Interviewer: The target is dTTP/UTP pyrophosphatase from Sutterellaceae: MTSRIYLASKSPRRREILAGLGYEICLLAPEASPASAPQTDEERRPGESARSYVLRTAREKALGAIRMIEEKKLEVLPVVSADTTVVFGETILRKPQSVEEELRFLELLSGKTHVVRTAVAVGTTEENLETVISESRVTFCTMTDSMMKLYAGTDEPYDKAGGYAVQGLAGAFITHIEGSYSGIVGLPVFETVELLSHFGRGLESLTAP

The starting minibinder is: MKPSEYAKQFTPEERRKMARRAHTMYFRMALREAARTDDPEEIERLFEKYLEKAEQAVRDKGMAYLLGEEDEQ

The two are predicted to dock like this:
């Protein structure tokens, strides 16, 4: 089938985006592989920018999946991987581990514009792997202490990079977006489908029942 | 029923979920009322009001486990 791909990501949001477009997502076995093991996702190299970090992470996830497919002689299909960072300056805001950390994120982002980068890698081999980066800017209103505390008490922040969901309650604090909405959610649709088209999985291959 | 006795009816995970649902409900109420005004001071008062209600609901139900805090005994 021309809609079949692998997704080298555990993100429910990325799976939902791809499935909603009509892709059949073939999951790789949940082994202790680099693609399924988050062992090095926090290891930014000395001198490595946040931009280079997210690109390298997306590439490494895809390469891990490609090696697994080759080693286990699985069906050859395009692999999609992605990685998202929420960045203010050079500070990467990961998933907050506590209310206190979430409040620190909200204090940092309040009244400011920050950057969300999502890198996507698509390929079937190491040699044909293609990458793209989607960069968006998100501006928060100035938040009061009560707004921050009430939001941090909800369940929305704790499984999201940056401690917020653009598509959720935090939309009430966002005054401006420049870039890709789907990229901010976790997978930039235009760029992902464009890369997939180079592997026979373009949008035209999906729009016929 | 005392708050600590009510809390014993639920697992710590269930209590945290209840506290989070209360905060979500009051956040939505704050947004609905705030939509009626452009006055920044009134908006602040609304969020203060609903934060207090969320925290009171947690205390009344013995659900002081919001975000890792221990239940009051």
């Amino acid at each position: 089938m021309t809609s079949r791909i692998y997704l080298a990501s555990k993100s429910p949001r990325r799976r939902e985006i791809l499935a909603g477009l009509g892709y059949e997502i073939c999951l790789l076995a949940p082994e202790a592989s680099p693609a399924s093991a988050p062992q090095t996702d926090e290891e930014r190299r000395p001198g490595e920018s946040a931009r280079s970090y997210v690109l390298r992470t997306a590439r490494e996830k895809a390469l891990g999946a490609i090696r697994m497919i080759e080693e286990k002689k699985l069906e050859v299909l395009p692999v999609v991987s992605a990685d998202t960072t929420v960045v203010f300056g050079e500070t990467i805001l990961r998933k907050p581990q506590s209310v206190e950390e979430e409040l620190r994120f909200l204090e940092l982002l309040s009244g400011k514009t920050h950057v969300v980068r999502t890198a996507v890698a698509v390929g079937t081999t190491e040699e044909n792997l293609e990458t793209v980066i989607s960069e968006s800017r998100v501006t928060f209103c100035t938040m009061t202490d009560s707004m921050m505390k009430l939001y941090a008490g909800t369940d929305e922040p704790y499984d999201k990079a940056g401690g917020y969901a653009v598509q959720g309650l935090a939309g009430a604090f966002i005054t401006h977006i420049e870039g890709s909405y789907s990229g901010i959610v976790g997978l930039p649709v235009f760029e992902t489908v464009e890369l997939l088209s180079h592997f026979g999985r373009g949008l035209e291959s999906l729009t016929a029942p | 029923m005392k708050p600590s006795e009510y809390a014993k009816q639920f697992t710590p995970e269930e209590r945290r979920k209840m506290a989070r649902r209360a905060h979500t409900m009051y956040f939505r109420m704050a947004l609905r009322e705030a939509a009626r005004t452009d006055d920044p001071e009134e908006i602040e008062r609304l969020f203060e009001k609903y934060l207090e209600k969320a925290e009171q609901a947690v205390r009344d139900k013995g659900m002081a486990y919001l975000l890792g805090e221990e239940d009051e005994q």

Designer: All structures and binding effects here are computed, not measured.

Interviewer: The first mutant combines Y6F and L31Y. Binder Tyr6 has no steady contact, while Leu31 rests against target Ala172. What happens?

Designer: It ranks higher and becomes the running best. Tyr31 keeps the Ala172 contact, binder Phe27 now reaches that residue too, and Phe6 stays off the target. Better packing around the small alanine may help, though neither substitution is tested alone.

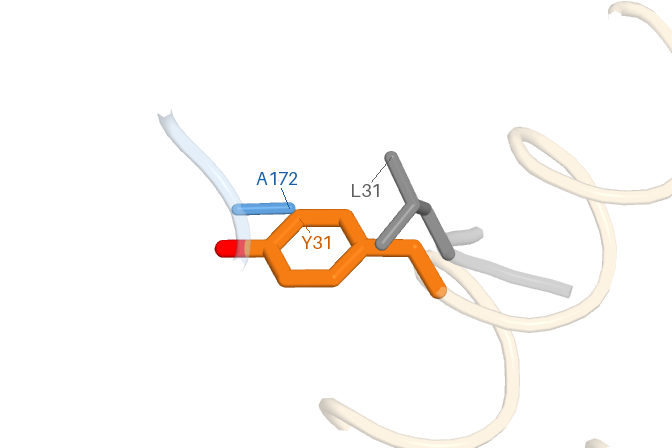
L31Y beside target Ala172, with the old side chain gray, the new one orange and target residues blue. Each close-up shows one of several predicted models, with close polar atoms joined by dashes; some don't hold up in repeat predictions, and the text doesn't count them.

Interviewer: Next come F27W and Y50F. Binder Phe27 lies against target Leu150, Tyr151, Leu169, Ala172 and Phe173, while Tyr50 grazes Leu150.

Designer: This mutant ranks far lower, with no reliable placement on the target. Tryptophan may be too bulky for that hydrophobic patch, but the lost hydroxyl at 50 could also matter.

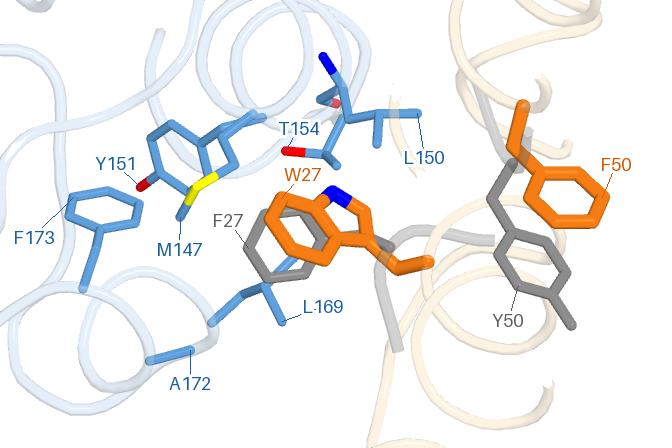
F27W and Y50F near target Leu150, Tyr151, Leu169 and Phe173.

Interviewer: What about R20F, R28Y and E48H? Binder Arg20 meets target Thr154, Asp155 and Tyr158, Arg28 brushes Leu169, and Glu48 brushes Ser146.

Designer: Predicted affinity decreases sharply, and the docking is uncertain. Three charged side chains become rings at once, and phenylalanine may be a poor neighbour for the polar Thr154 and Asp155.

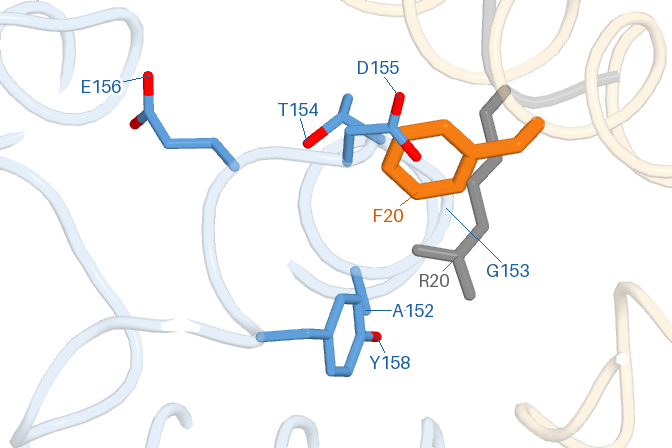
R20F overlaid on the earlier pose, near target Thr154, Asp155 and Tyr158.

Interviewer: And H23V with E48L? Binder His23 covers target Leu150, Gly153 and Thr154, and Glu48 just reaches Ser146.

Designer: It underperforms badly in silico, yielding no trustworthy complex. Glycine leaves a flat spot that a ring can cover and a short valine probably cannot. Leucine at 48 also removes a possible polar partner for Ser146.

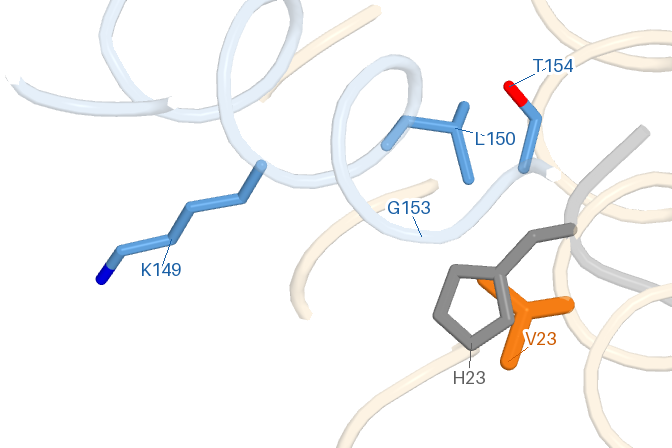
H23V overlaid on the earlier pose, near target Leu150, Gly153 and Thr154.

Interviewer: R20Q and F27N change the binder arginine beside target Asp155 and the phenylalanine on the patch around Leu150 and Leu169. How do they fare?

Designer: The modelled interface deteriorates severely, leaving the binder's position unresolved. A small, polar asparagine likely covers those hydrophobic residues poorly, though the glutamine may share the blame.

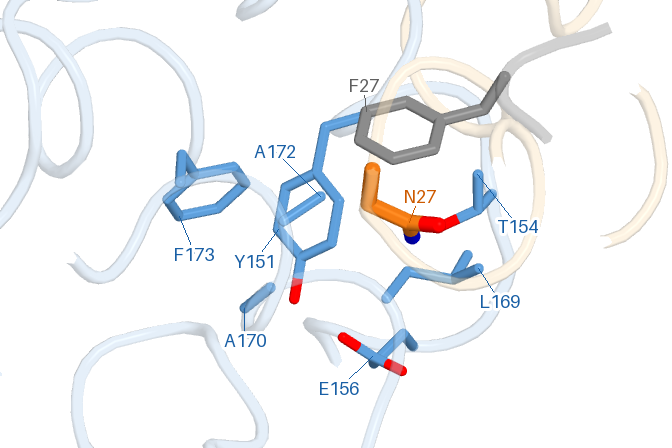
F27N overlaid on the earlier pose, near target Tyr151, Leu169 and Phe173.

Interviewer: Now H23Y and M63F. Binder His23 sits over target Leu150, Gly153 and Thr154, and Met63 has no lasting contact.

Designer: Predicted affinity increases, and both substitutions join the running best. Tyr23 touches the same three residues, while Phe63 remains away from the target. The larger ring plausibly covers the surface around Gly153 more fully, although Phe63 could contribute indirectly.

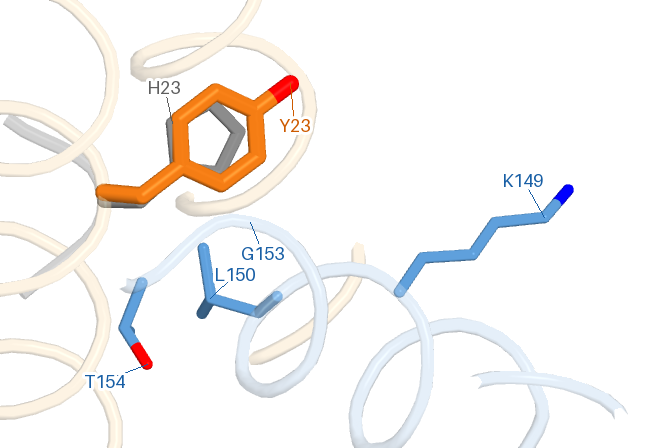
H23Y beside target Leu150, Gly153 and Thr154.

Interviewer: What do E44D and L51K do? Binder Glu44 touches target Thr144, and Leu51 touches Ser146, Lys149 and Leu150.

Designer: The ranking is about level, so neither is kept. Asp44 hydrogen-bonds to Thr144, and binder Glu48 to Ser146. Lys51 retains Ser146 and Lys149 but loses Leu150. The polar gains may offset the lost hydrophobic contact.

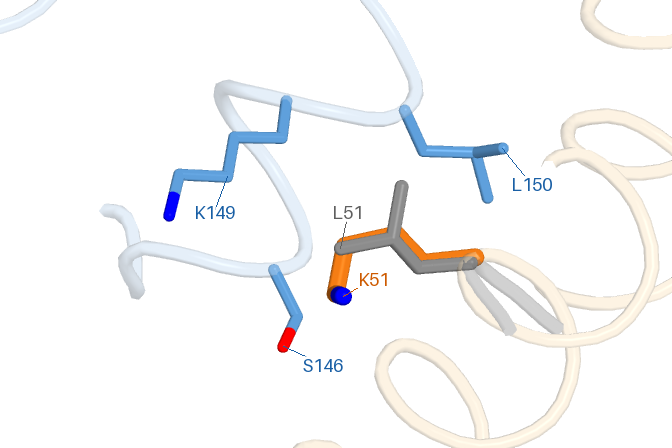
L51K beside target Ser146, Lys149 and Leu150.

Interviewer: Then E44Q and F47L. Binder Glu44 is still beside target Thr144, and Phe47 lies across Ser146, Met147 and Leu150.

Designer: That pair ranks much lower, without a dependable binding arrangement. Leucine may fit this stretch of target helix less well than a flat ring, but the loss of charge at 44 is another candidate.

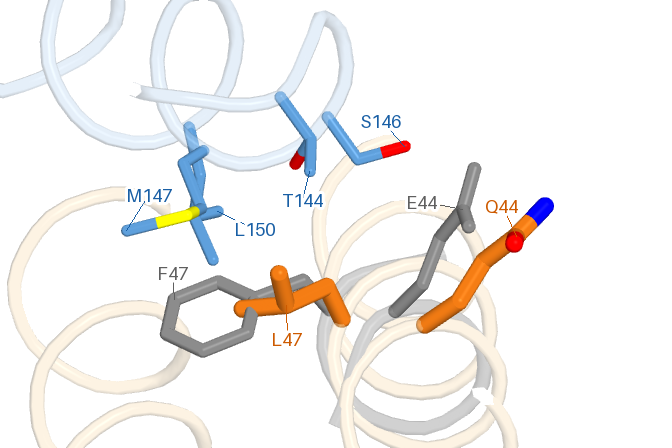
F47L and E44Q overlaid on the earlier pose, near target Thr144, Ser146, Met147 and Leu150.

Interviewer: How about F27N with L51F? Binder Phe27 fills the target's hydrophobic patch, and Leu51 meets Ser146, Lys149 and Leu150.

Designer: There is a large decrease in predicted affinity and no credible docking. Asn27 has now fared this way with two different partners, which casts suspicion on it and leaves the effect of Phe51 unknown.

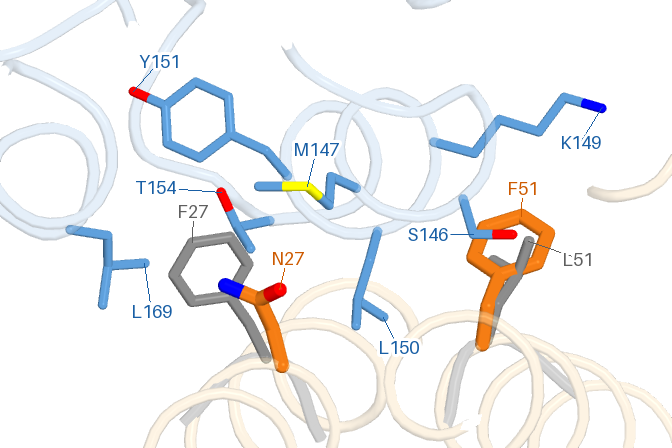
F27N and L51F overlaid on the earlier pose, near target Lys149, Leu150, Tyr151 and Leu169.

Interviewer: Take Y26F, R28F and E44V. Binder Tyr26 skims target Leu150, Arg28 skims Leu169, and Glu44 rests on Thr144.

Designer: The modelled interface deteriorates greatly. Phe26 still skims Leu150, Phe28 has no steady contact, and Val44 only grazes Thr144. These small shifts hardly explain the size of the drop, though all three substitutions strip polar groups from the interface rim.

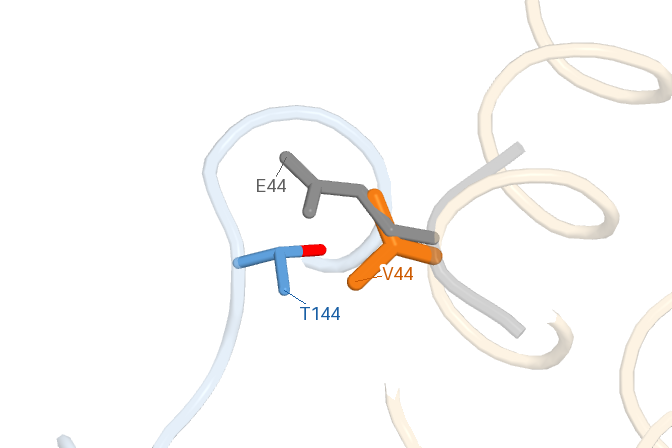
E44V beside target Thr144.

Interviewer: And Y23F, Y31W and F47L? Binder Tyr23 covers target Leu150, Gly153 and Thr154, Tyr31 meets Ala172, and Phe47 spans Ser146, Met147 and Leu150.

Designer: The mutant underperforms heavily in silico and cannot be placed with confidence. Leu47 appears in a second poor result, but the missing hydroxyl at 23 or extra bulk at 31 could also be responsible.

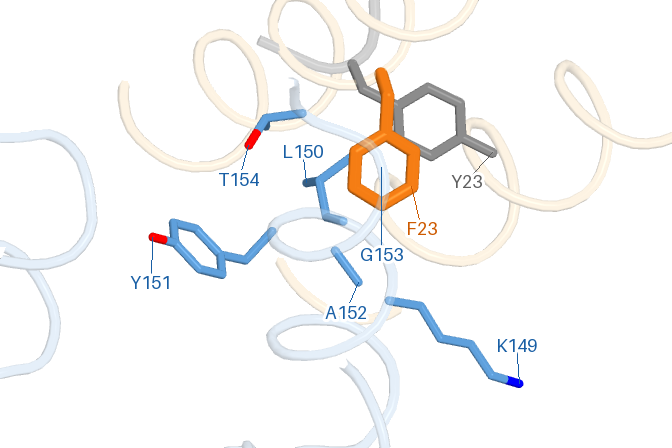
Y23F overlaid on the earlier pose, near target Leu150, Gly153 and Thr154.

Interviewer: Next are R28T, E44H and Y50H. Binder Arg28 and Tyr50 lightly touch target Leu169 and Leu150 respectively, and Glu44 contacts Thr144.

Designer: It ranks far lower. The new residues keep those contacts, and binder Arg20 even gains a salt bridge to target Asp155, while Phe47 loses Ser146. The contacts offer little explanation for so large a fall.

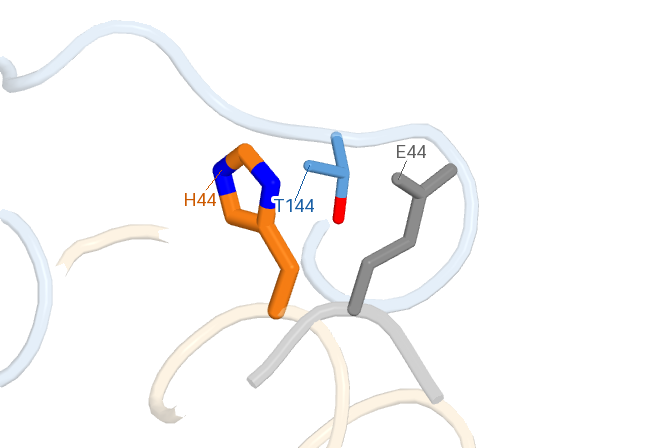
E44H beside target Thr144.

Interviewer: What about R20Y and F47M? Binder Arg20 lies along target Thr154, Asp155 and Tyr158, and Phe47 along Ser146, Met147 and Leu150.

Designer: Predicted affinity decreases steeply, with no well-defined complex. This is the second poor result with a ring at 20, which may not suit that polar edge, although methionine could also be an imperfect fit at 47.

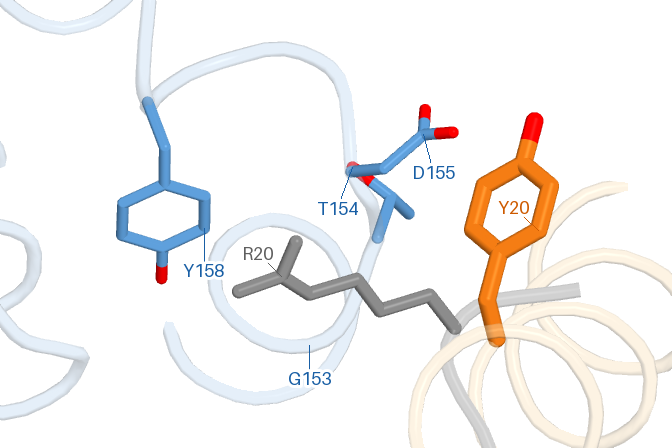
R20Y overlaid on the earlier pose, near target Thr154, Asp155 and Tyr158.

Interviewer: Consider F27H, F47V and E48D. Binder Phe27 touches the patch that includes target Ala172 and Phe173, Phe47 reaches Ser146, Met147 and Leu150, and Glu48 sits near Ser146.

Designer: The modelled interface is about as good, and the running best stays. His27 keeps Leu150, Tyr151 and Leu169 and adds Thr154, but loses Ala172 and Phe173. Val47 gives up Leu150, while Asp48 hydrogen-bonds to Ser146, perhaps compensating. So neither phenylalanine is indispensable, and size alone cannot explain the earlier results at 47.

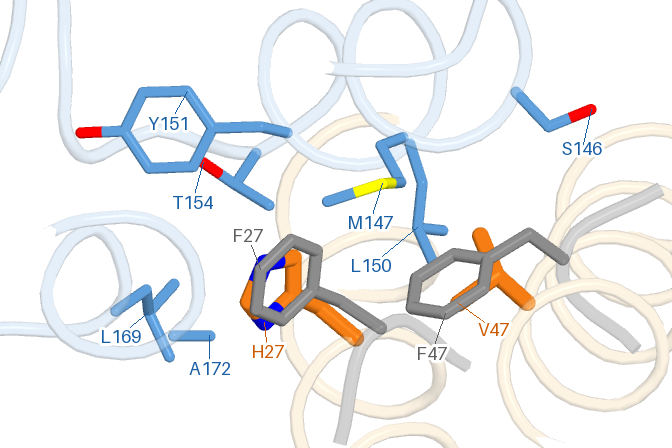
F27H and F47V near target Ser146, Met147, Leu150, Tyr151 and Leu169.

Interviewer: Now R20E and L51G. Binder Arg20 contacts target Thr154, Asp155 and Tyr158, and Leu51 contacts Ser146, Lys149 and Leu150.

Designer: This one underperforms in silico. Glu20 keeps Thr154 and Asp155 but loses Tyr158, and its negative charge sits close to the aspartate's. Gly51 only brushes Leu150. Glycine removes packing and tends to destabilize helices, so it may account for the decline.

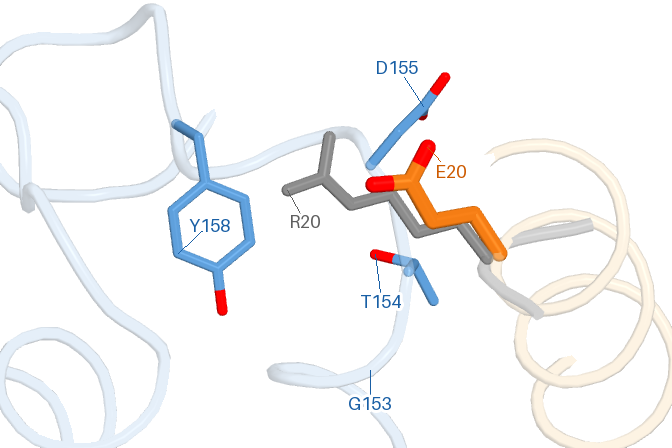
R20E near target Thr154, Asp155 and Tyr158.

Interviewer: What happens with P3A, Y31L and R32E? Binder Tyr31 touches target Ala172, while Pro3 and Arg32 make no steady contact.

Designer: The mutant ranks higher, and all three are carried forward. The restored Leu31 still meets Ala172, and Ala3 and Glu32 stay off the target. The contacts don't explain the gain, but tyrosine at 31 is evidently not required.

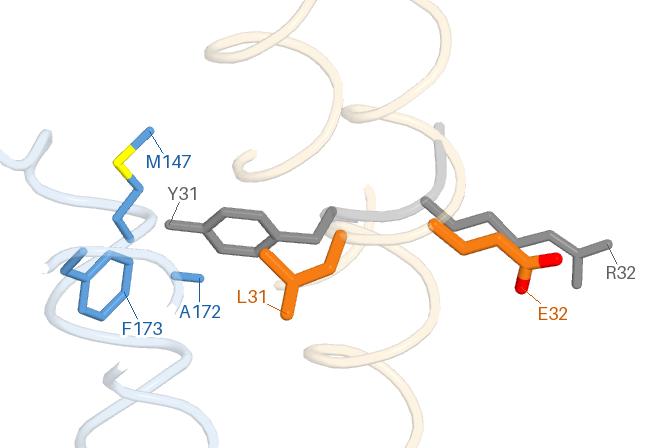
Y31L and R32E near target Met147, Ala172 and Phe173.

Interviewer: And R20E with F27M? Binder Arg20 is beside target Thr154, Asp155 and Tyr158, and Phe27 now touches Leu150, Tyr151, Leu169 and Phe173.

Designer: The modelled interface improves, giving a new running best. Met27 keeps all four contacts and adds Thr154, and binder Phe47 now reaches target Phe173. Flexible methionine may let the hydrophobic surfaces settle closer. Glu20 again sits near the like-charged Asp155, so it may be tolerated rather than helpful.

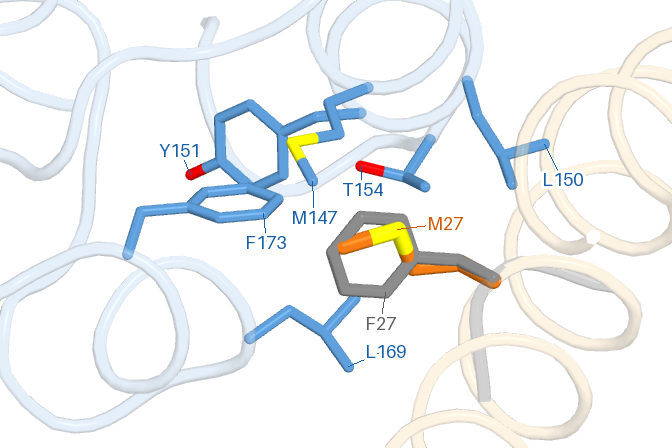
F27M among target Leu150, Tyr151, Thr154, Leu169 and Phe173.

Interviewer: What of R16T, Y23L and T24E? Binder Arg16 has no steady contact, Tyr23 covers target Leu150, Gly153 and Thr154, and Thr24 touches Thr154.

Designer: It ranks much lower, and no convincing pose emerges. Leucine removes the ring over Gly153, while Glu24 adds another negative charge near binder Glu20 and target Asp155. Either could be costly.

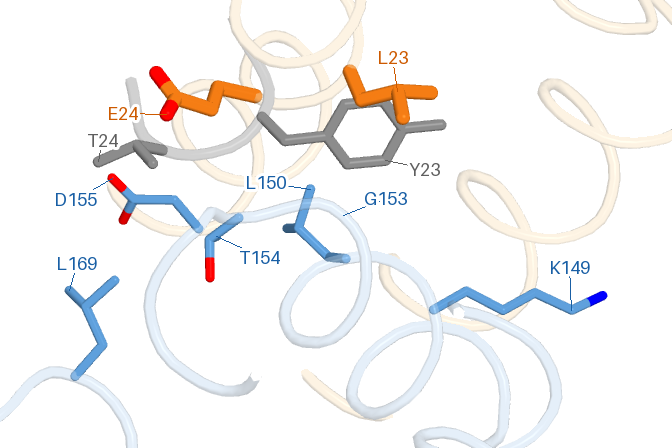
Y23L and T24E overlaid on the earlier pose, near target Leu150, Gly153, Thr154 and Asp155.

Interviewer: Which design is best overall?

Designer: The one carrying P3A, Y6F, R20E, H23Y, F27M, R32E and M63F. It ranks far higher than the start and has a confidently predicted interface. Its sequence is: MKASEFAKQFTPEERRKMAERAYTMYMRMALEEAARTDDPEEIERLFEKYLEKAEQAVRDKGFAYLLGEEDEQ

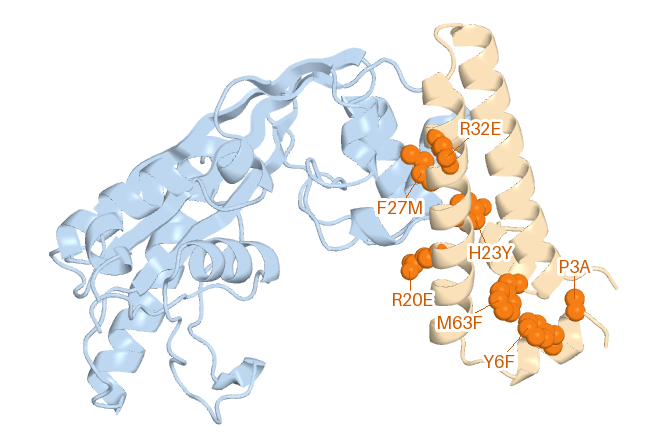
The final complex, with the target pale blue, the binder pale orange and side chains that differ from the start as orange spheres.

Interviewer: What does this target want from a binder?

Designer: The predictions favor hydrophobic cover around target Leu150, Tyr151, Leu169 and Phe173, supplied mainly by binder Met27 and Phe47. Phenylalanine also serves at 27, and histidine there with valine at 47 is tolerated alongside Asp48. They favor tyrosine at 23 over target Gly153, with Thr24 beside Thr154, Leu31 against Ala172 and Leu51 against Lys149 and Leu150. At the rim, they favor acidic side chains at binder 44 and 48, facing target Thr144 and Ser146, and accept arginine or glutamate at 20.

Because substitutions always come in groups, the warnings are tentative. The predictions argue against tryptophan or asparagine at binder 27, leucine or methionine at 47, valine, leucine or phenylalanine at 23, aromatic rings or glutamine at 20, glycine at 51, and giving up the charges at 28 and 44.